Biochemist: Which surface of the target does this antibody Fv cover?

Structural biologist: A mostly helical face of an antibiotic biosynthesis monooxygenase from Streptomyces, along with the adjoining loops. The patch is rich in charged side chains, many of them acidic. All the structures and binding effects we discuss are computed, not measured.

Biochemist: Here is the target: MAVFTTVRAQDQSGFSETNARMEDLVKDVPGYLGMEHAQTPGGLGITVSYFRDAEALTEWRTNTEHRAAQKRGRAEWYQSYTLHVAKVERSHGFTREPGPTAG

And the starting antibody: VH: EVQLVESGGGLVQPGGSLRLSCAASGFTFSDRRMTWVRQAPGKGLEWVSVIDHRGDTNYADSVKGRFTISRHNSKNTLFLQMNSLRAEDTAVYYCARFDSNISNLVWGQGTTVTVSS VL: DIQMTQSPSSLSASVGDRVTITCRASQSISIFLNWYQQKPGKAPKLLIFAASILQTGAPSRFSGSGSGTDFTLTISSLQPEDFATYYCQQPGYGGRTTFGQGTKLEIK

Predicted complex (target, then binder):
């Protein structure tokens, strides 16, 4: 998996379109398993993306459009970021069934 | 070398059916998004349908409900089942592979479908 | 879907002319736009990707520019082999790609 933590810069022009394109494009990488994203109003963002193996992650990392988006992000959208690459050794999940809703 | 060879085109009456095939080689077919694009005589390019490596599909509104894209990964073959054919479906049909690196299409040579009485 | 409007629909020009073809997207597509050349009886051939990057093997007289919604293909000095039909293409979301209607470039 890759954990990408960002602090947003002031100007986010063009980010939404480029991010939407990257999210669609990464689905075409063989071995892409999914991603999760959270952000705060203060501009902290965390994206966790999951890949079957290192080869799949390398295909995404070397994608020409993705690299162009990353270069633009360093220049325009991010004040700072960190990237961590880690192997998932164990996974577990829980899903609560929806309760009745009040009208 | 990437090769895409379409077949199954021909003459068919309105309301008829036809199945197009595309034989693929030179890449890992099961890993790649595949697309059908058509071109009516003297007209522009029109996207028809797409299927990704997971089997998820999308269709142009003009063909939705009448055409079905499918793939047989062990045979490296893409299909387009065309039902309820209309005169406006007359076109050259191209099989194309999506290249995710630069988001372009790599095209076959096309097969001709003519829908006429 | 994102609609692509290409202008002009046809153009007559002479060898040596400078030609400009435009493409407008119905919403912003950033730089994610390709240009294709198609000669009669042939499949389309990629010329330019990412709005402005020349495909390997394409002649340097072709150039592309633009971002957002407005894009331009320029041929700086037409050659006899450049008379063809040109299409812009955006790759789309979920594979829902769309093309401009094409520009037919004819000899004057």
């Amino acid at each position: 998996m890759a954990v990408f933590t960002t602090v947003r810069a002031q100007d986010q022009s063009g980010f939404s379109e480029t991010n939407a394109r990257m999210e669609d494009l990464v689905k075409d990488v063989p071995g892409y398993l999914g991603m999760e994203h959270a952000q705060t109003p203060g501009g902290l963002g965390i994206t966790v993306s999951y890949f079957r193996d290192a080869e799949a992650l390398t295909e995404w990392r070397t994608n020409t459009e993705h690299r162009a988006a990353q270069k633009r992000g360093r220049a325009e959208w991010y004040q700072s970021y960190t990237l961590h690459v880690a192997k998932v050794e164990r996974s577990h999940g829980f899903t609560r069934e929806p309760g009745p809703t009040a009208g | 070398e990437v090769q895409l060879v379409e077949s199954g085109g021909g003459l068919v009456q309105p309301g008829g059916s036809l199945r197009l095939s595309c034989a693929a080689s030179g890449f890992t077919f099961s890993d790649r998004r595949m697309t059908w694009v058509r071109q009516a005589p003297g007209k522009g390019l029109e996207w028809v349908s797409v299927i990704d490596h997971r089997g998820d599909t999308n269709y142009a509104d003009s063909v939705k409900g009448r055409f079905t894209i499918s793939r047989h990964n062990s045979k490296n073959t893409l299909f387009l089942q065309m039902n309820s054919l209309r005169a406006e479906d007359t076109a050259v049909y191209y099989c194309a592979r999506f290249d995710s690196n630069i988001s372009n299409l790599v095209w076959g040579q096309g097969t001709t479908v003519t829908v006429s009485s | 879907d994102i609609q692509m409007t290409q202008s002009p629909s046809s153009l007559s020009a002479s060898v040596g002319d400078r030609v400009t073809i435009t493409c407008r997207a119905s919403q912003s597509i950033s730089i994610f736009l390709n240009w294709y050349q198609q000669k009669p009886g042939k499949a389309p051939k990629l010329l330019i990707f990412a709005a402005s990057i020349l495909q390997t093997g394409a002649p340097s007289r072709f150039s592309g520019s633009g971002s957002g919604t407005d894009f331009t293909l320029t041929i700086s000095s037409l050659q006899p082999e450049d008379f063809a039909t040109y299409y812009c293409q955006q790759p789309g979301y979920g594979g829902r790609t769309t093309f401009g209607q094409g520009t037919k470039l004819e000899i004057k």

Numbering runs sequentially along each chain, without an antibody scheme. What happens with heavy-chain Ser100His?

Structural biologist: This CDR-H3 serine lies against target Asp28, and its backbone hydrogen-bonds to target Asn63. The mutant is predicted to bind worse, so the starting design remains the current lead. Histidine keeps those contacts and adds a hydrogen bond to target Glu59, but heavy-chain Arg32 loses its salt bridge to that glutamate, possibly a poor exchange.

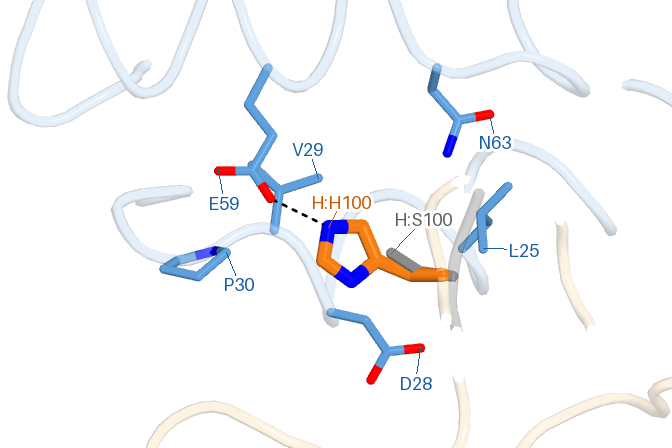
Heavy-chain Ser100His, with the old side chain gray, the new one orange, and target residues including Asp28, Glu59 and Asn63 blue. The close-ups each come from a single predicted structure, whose polar contacts are dashed; only those that persist from model to model count as bonds in the text.

Biochemist: What about heavy-chain Arg32Leu/light-chain Pro91Asp?

Structural biologist: The arginine makes that bridge to target Glu59, and the proline rests against target Arg21. The pair is predicted to be deleterious. No reliable pose emerges; losing the bridge or the proline's rigidity could matter, but the effects cannot be separated.

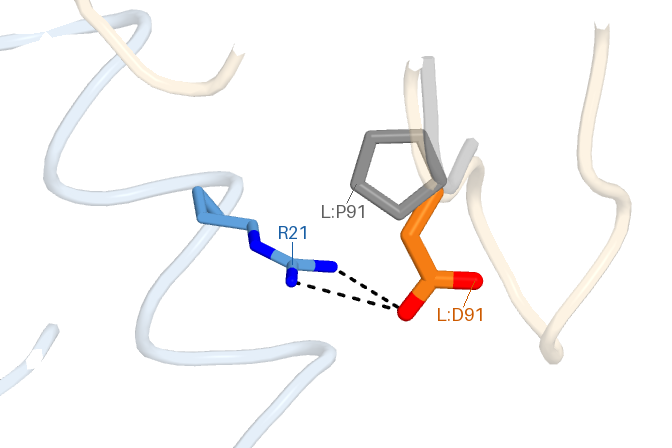
Light-chain Pro91Asp beside target Arg21.

Biochemist: And light-chain Gly94Asn?

Structural biologist: This CDR-L3 glycine hydrogen-bonds through its backbone to target Asp24. The change is predicted to be neutral and is not kept. Asparagine makes the same bond, which presumably depends little on the side chain.

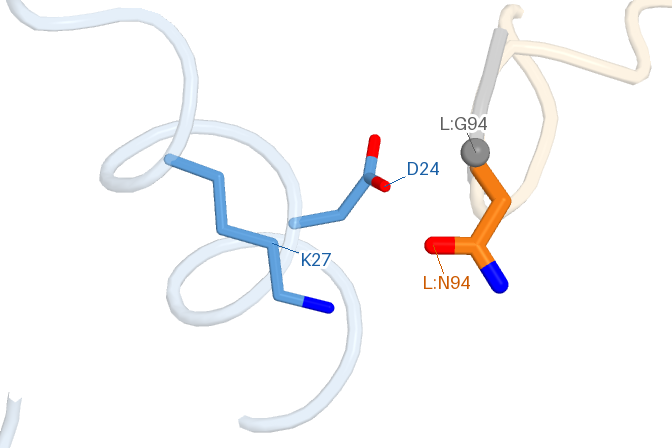
Light-chain Gly94Asn with target Asp24 and Lys27.

Biochemist: How does light-chain Phe49Trp fare?

Structural biologist: This framework phenylalanine has no consistent contact with the target. The mutant is predicted to bind better and becomes the current lead. Tryptophan settles against target Thr64, suggesting that its larger ring spans a gap. Elsewhere, heavy-chain Arg33 gains a salt bridge to target Asp24.

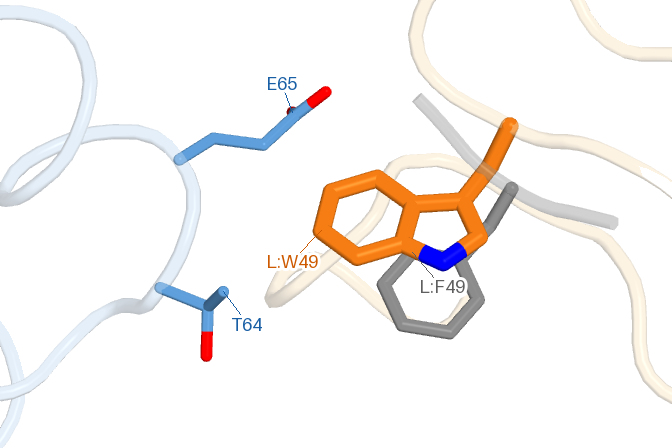
Light-chain Phe49Trp with target Thr64 and Glu65.

Biochemist: On that background, what does heavy-chain Asn101Tyr do?

Structural biologist: The asparagine, in CDR-H3, touches target Thr64 and hydrogen-bonds to the target backbone at Thr64 and Glu65. By the model, the mutant is far less likely to bind. It cannot be placed with confidence, though a bulky ring may simply not fit so close to the helix backbone.

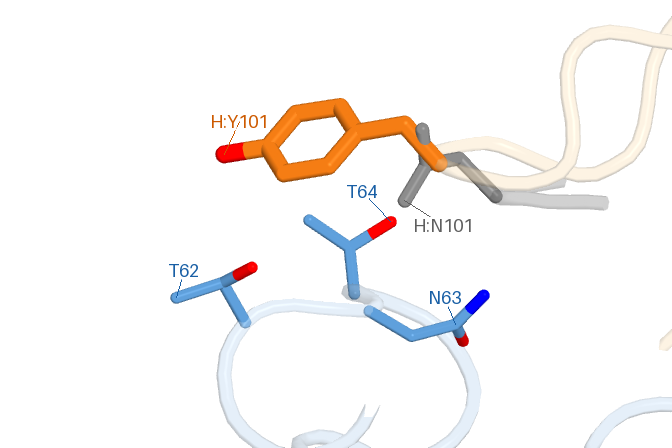
Heavy-chain Asn101Tyr near target Thr62, Asn63 and Thr64.

Biochemist: And heavy-chain Phe98Leu/light-chain Gly92Gln?

Structural biologist: The phenylalanine covers target Leu25 and Asp28, while the glycine's backbone hydrogen-bonds to target Arg21. Together the changes are predicted to be strongly deleterious. There is no dependable structure, and this pair alone cannot tell us which change is responsible.

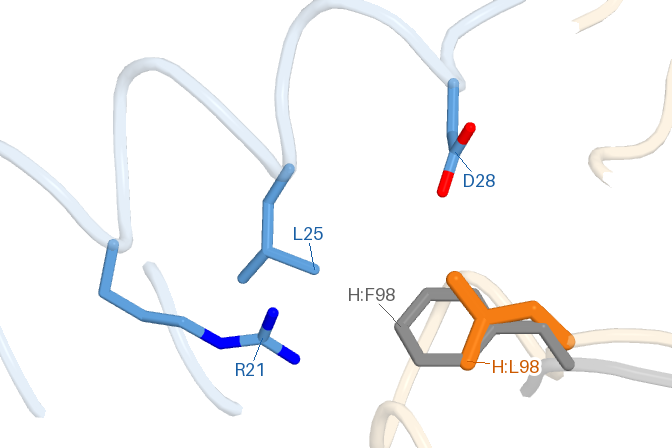
Heavy-chain Phe98Leu, from the paired changes, with target Arg21, Leu25 and Asp28.

Biochemist: What about heavy-chain Phe98Leu by itself?

Structural biologist: It removes the same ring from target Leu25 and Asp28, and it too is predicted to bind far worse. The pose is again uncertain, but leucine alone suffices for the loss. Perhaps CDR-H3, in its present sequence, relies on the ring for support.

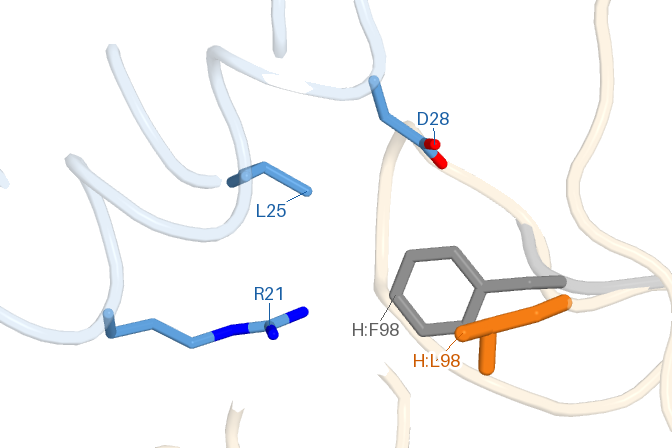
Heavy-chain Phe98Leu with target Arg21, Leu25 and Asp28.

Biochemist: What comes of heavy-chain Ser100Asp/light-chain Ser28Gly?

Structural biologist: The heavy-chain serine has its backbone bond to target Asn63, and the light-chain serine hydrogen-bonds to target Glu17. This mutant is much less likely to bind, by the model, and has no trustworthy pose. Aspartate could be repelled by nearby target Asp28, and glycine gives up a hydroxyl; either might contribute.

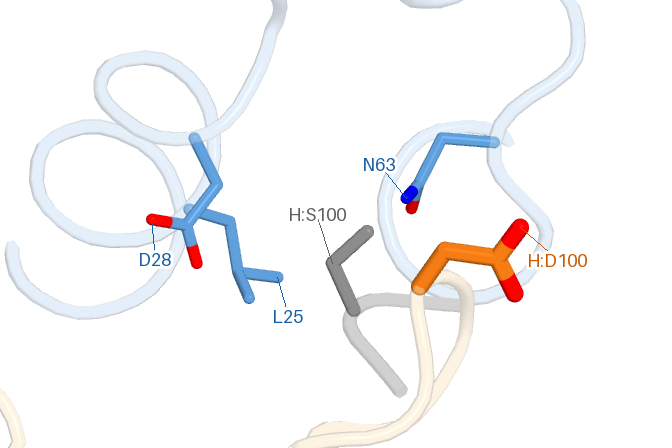
Heavy-chain Ser100Asp laid onto the earlier design's pose, with target Leu25, Asp28 and Asn63.

Biochemist: And heavy-chain Asn101His/light-chain Phe32His?

Structural biologist: The asparagine holds the target backbone at Thr64 and Glu65. The phenylalanine, in CDR-L1, nestles among target Thr18, Arg21, Met22 and Glu65. Predicted binding is far worse, with no clear arrangement to inspect. A smaller, more polar ring may suit the phenylalanine's niche poorly, but neither change is isolated here.

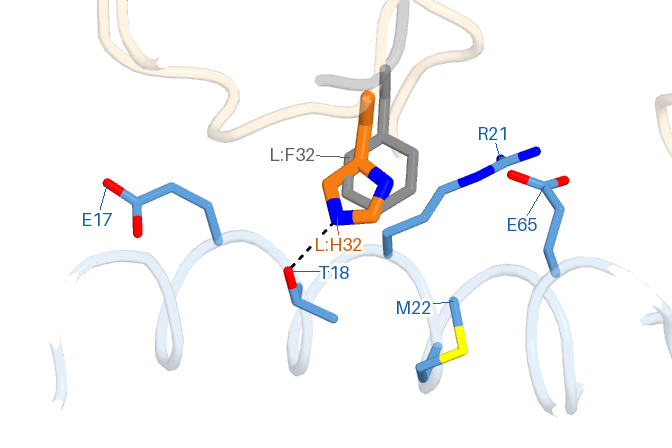
Light-chain Phe32His among target Thr18, Arg21, Met22 and Glu65.

Biochemist: What about heavy-chain Phe98Leu/Ile102Pro?

Structural biologist: The phenylalanine lies on target Leu25 and Asp28, the isoleucine on target Thr64. The combination is predicted to be beneficial, and both changes join light-chain Trp49 in the current lead. Leucine retains the Asp28 contact, while proline makes no persistent contact. Heavy-chain Asp31 gains a salt bridge to target Arg52, and heavy-chain Arg32 trades its bridge to target Glu59 for contact with target Pro30.

Since leucine alone is predicted to be strongly deleterious, proline makes the difference. It restricts the backbone, so I infer that it acts through the shape of CDR-H3.

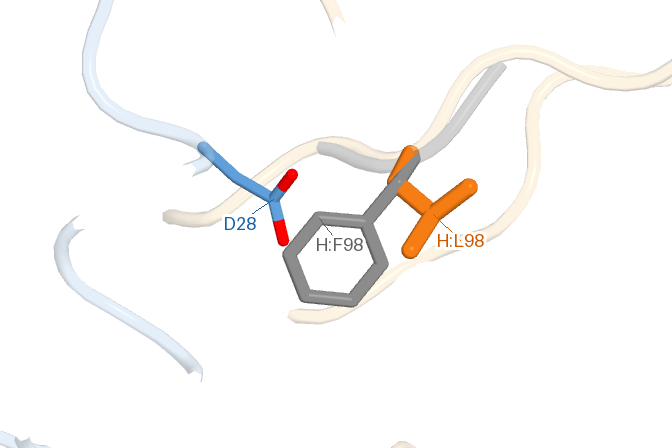
Heavy-chain Phe98Leu beside target Asp28, with the old binder laid onto the new pose.

Biochemist: From there, how does light-chain Trp49Phe/Ala50Arg do?

Structural biologist: The tryptophan now lies across target Thr64 and Glu65, and the CDR-L2 alanine just grazes that glutamate. The mutant is predicted to bind far worse, and its placement is unresolved. Arginine might seem a natural partner for glutamate, but it could be too large here, and the tryptophan's reach is lost at the same time.

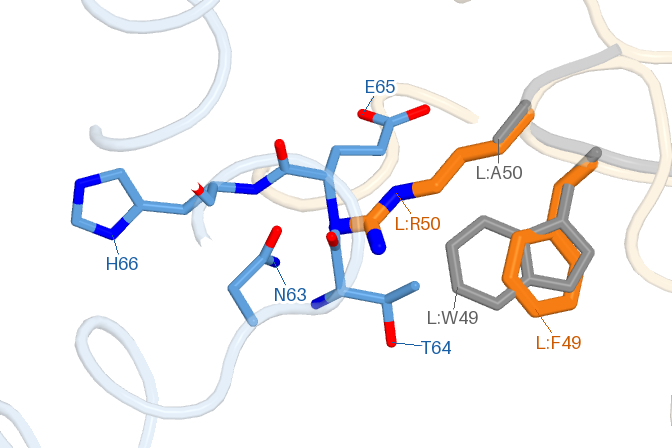
Light-chain Trp49Phe/Ala50Arg laid onto the earlier design's pose, near target Asn63, Thr64, Glu65 and His66.

Biochemist: And light-chain Phe32Tyr/Gly92Asp?

Structural biologist: The phenylalanine occupies its niche by target Thr18 and Met22, and the glycine's backbone bonds to target Arg21. The prediction is strongly deleterious. Tyrosine loses the Thr18 contact, while aspartate loses the Arg21 bond and sits close to target Asp24 and Asp28. Charge repulsion is a plausible cause, although tyrosine may share the blame.

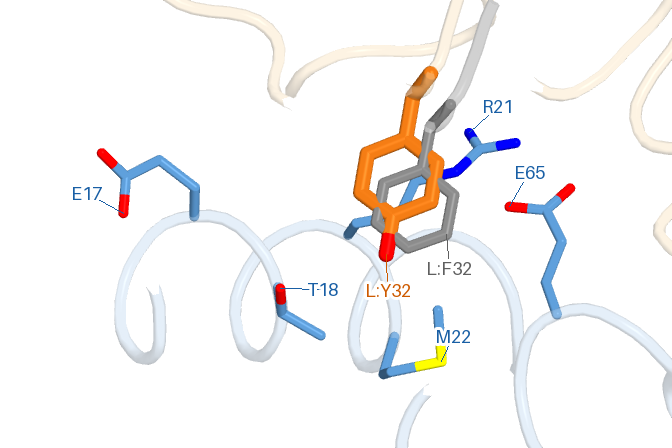
Light-chain Phe32Tyr with target Thr18, Arg21, Met22 and Glu65.

Biochemist: What does heavy-chain Ser100Arg/Asn101Gly do?

Structural biologist: In the current lead, the serine touches target Leu25 and hydrogen-bonds with target Asp28 and Asn63; the asparagine touches Asn63 and bonds to target Thr64. By the model, the mutant is less likely to bind. Arginine forms salt bridges to target Asp28 and Glu59, and glycine bonds to Thr64 through its backbone, but heavy-chain Asp31 loses its bridge to target Arg52. That loss, or a floppier loop, may outweigh the local gains.

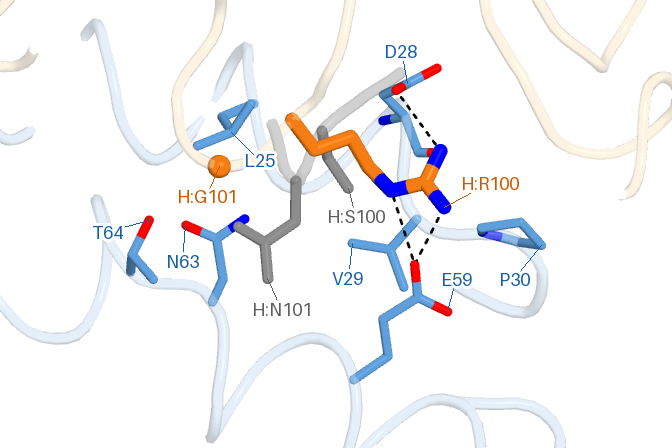
Heavy-chain Ser100Arg/Asn101Gly with target Asp28, Glu59, Asn63 and Thr64.

Biochemist: And heavy-chain Asn101His on its own?

Structural biologist: It replaces the same asparagine beside target Asn63 and Thr64, and is predicted to bind far worse. No convincing pose results. As with tyrosine, a ring seems a poor substitute for the compact amide, even when it can hydrogen-bond.

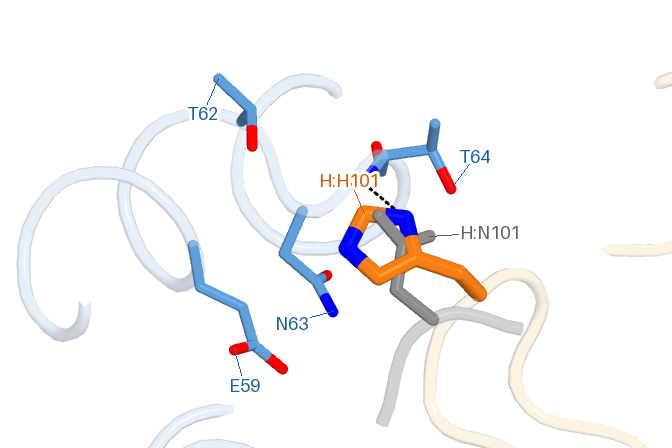
Heavy-chain Asn101His near target Glu59, Thr62, Asn63 and Thr64.

Biochemist: What about the reversal, heavy-chain Leu98Phe?

Structural biologist: The leucine rests on target Asp28. The change is predicted to be neutral, so leucine stays. Phenylalanine touches the same aspartate. With heavy-chain Pro102 present, either side chain apparently serves, which supports crediting the earlier gain to proline.

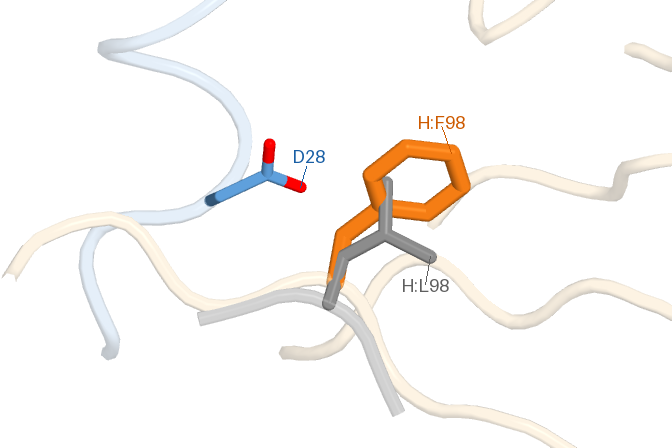
Heavy-chain Leu98Phe beside target Asp28.

Biochemist: How does light-chain Phe32Trp fare?

Structural biologist: The phenylalanine contacts target Thr18, Arg21, Met22 and Glu65. The mutant is far less likely to bind, by the model. Yet tryptophan keeps those neighbours, hydrogen-bonds to Thr18 and reaches target Ala69, so its own contacts do not explain the result. Heavy-chain Asp31 loses its bridge to target Arg52, hinting that the larger ring shifts the antibody.

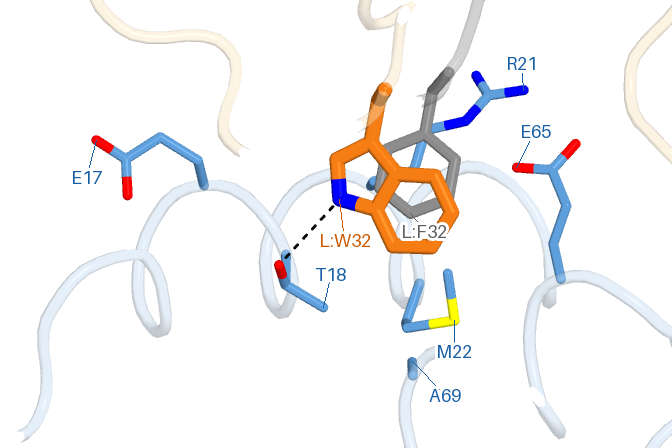
Light-chain Phe32Trp among target Thr18, Arg21, Met22, Glu65 and Ala69.

Biochemist: And heavy-chain Asp31Gly?

Structural biologist: This CDR-H1 aspartate leans on target Pro30 and pairs with target Arg52. Replacing it is predicted to be strongly deleterious. Glycine only brushes target Asp28 and Pro30, and heavy-chain Arg33 loses its hydrogen bond to the backbone of target Asp24. The aspartate probably anchors this edge of the interface.

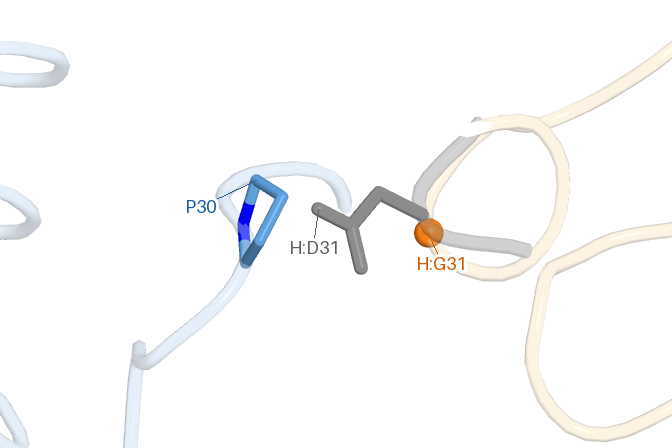
Heavy-chain Asp31Gly beside target Pro30, with the old binder laid onto the new pose.

Biochemist: Which design comes out best overall?

Structural biologist: The one carrying light-chain Phe49Trp and heavy-chain Phe98Leu/Ile102Pro. It is predicted to bind far better than the start, with moderate confidence in the modelled interface.

Its sequence is: VH: EVQLVESGGGLVQPGGSLRLSCAASGFTFSDRRMTWVRQAPGKGLEWVSVIDHRGDTNYADSVKGRFTISRHNSKNTLFLQMNSLRAEDTAVYYCARLDSNPSNLVWGQGTTVTVSS VL: DIQMTQSPSSLSASVGDRVTITCRASQSISIFLNWYQQKPGKAPKLLIWAASILQTGAPSRFSGSGSGTDFTLTISSLQPEDFATYYCQQPGYGGRTTFGQGTKLEIK

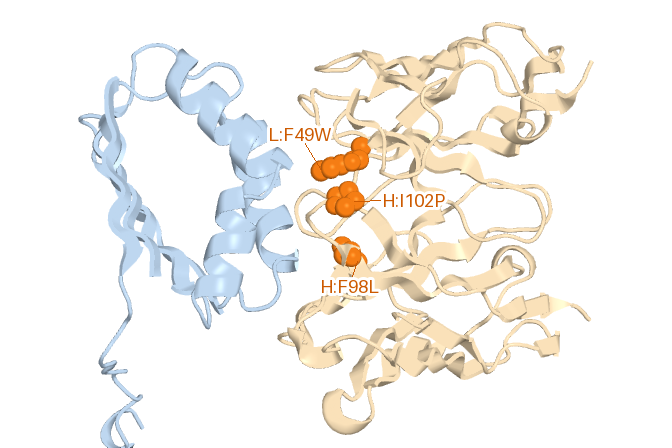
The whole final complex, with the target pale blue, the binder pale orange and the side chains that differ from the start as orange spheres.

Biochemist: So what does this target want from a binder?

Structural biologist: The predictions favor well-placed complementary charges: heavy-chain Arg33 against target Asp24 and Asp28, and heavy-chain Asp31 against target Arg52. They favor aromatic rings sized to their sites, with light-chain Trp49 reaching target Thr64 and Glu65, and light-chain Phe32 fitting among target Thr18, Arg21 and Met22.

In CDR-H3 they prefer small polar residues, heavy-chain Ser100 and Asn101, along target Asp28, Asn63 and Thr64. Proline is favored at heavy-chain 102, and with it either leucine or phenylalanine serves at heavy-chain 98.

They argue against rings at heavy-chain 101, tryptophan at light-chain 32, glycine at heavy-chain 31, and leucine at heavy-chain 98 without the proline. Paired changes also suggest, less firmly, avoiding new acidic side chains near target Asp24 and Asp28. Extra contacts at a single position deserve caution too, since here they often come with losses elsewhere and worse predicted binding.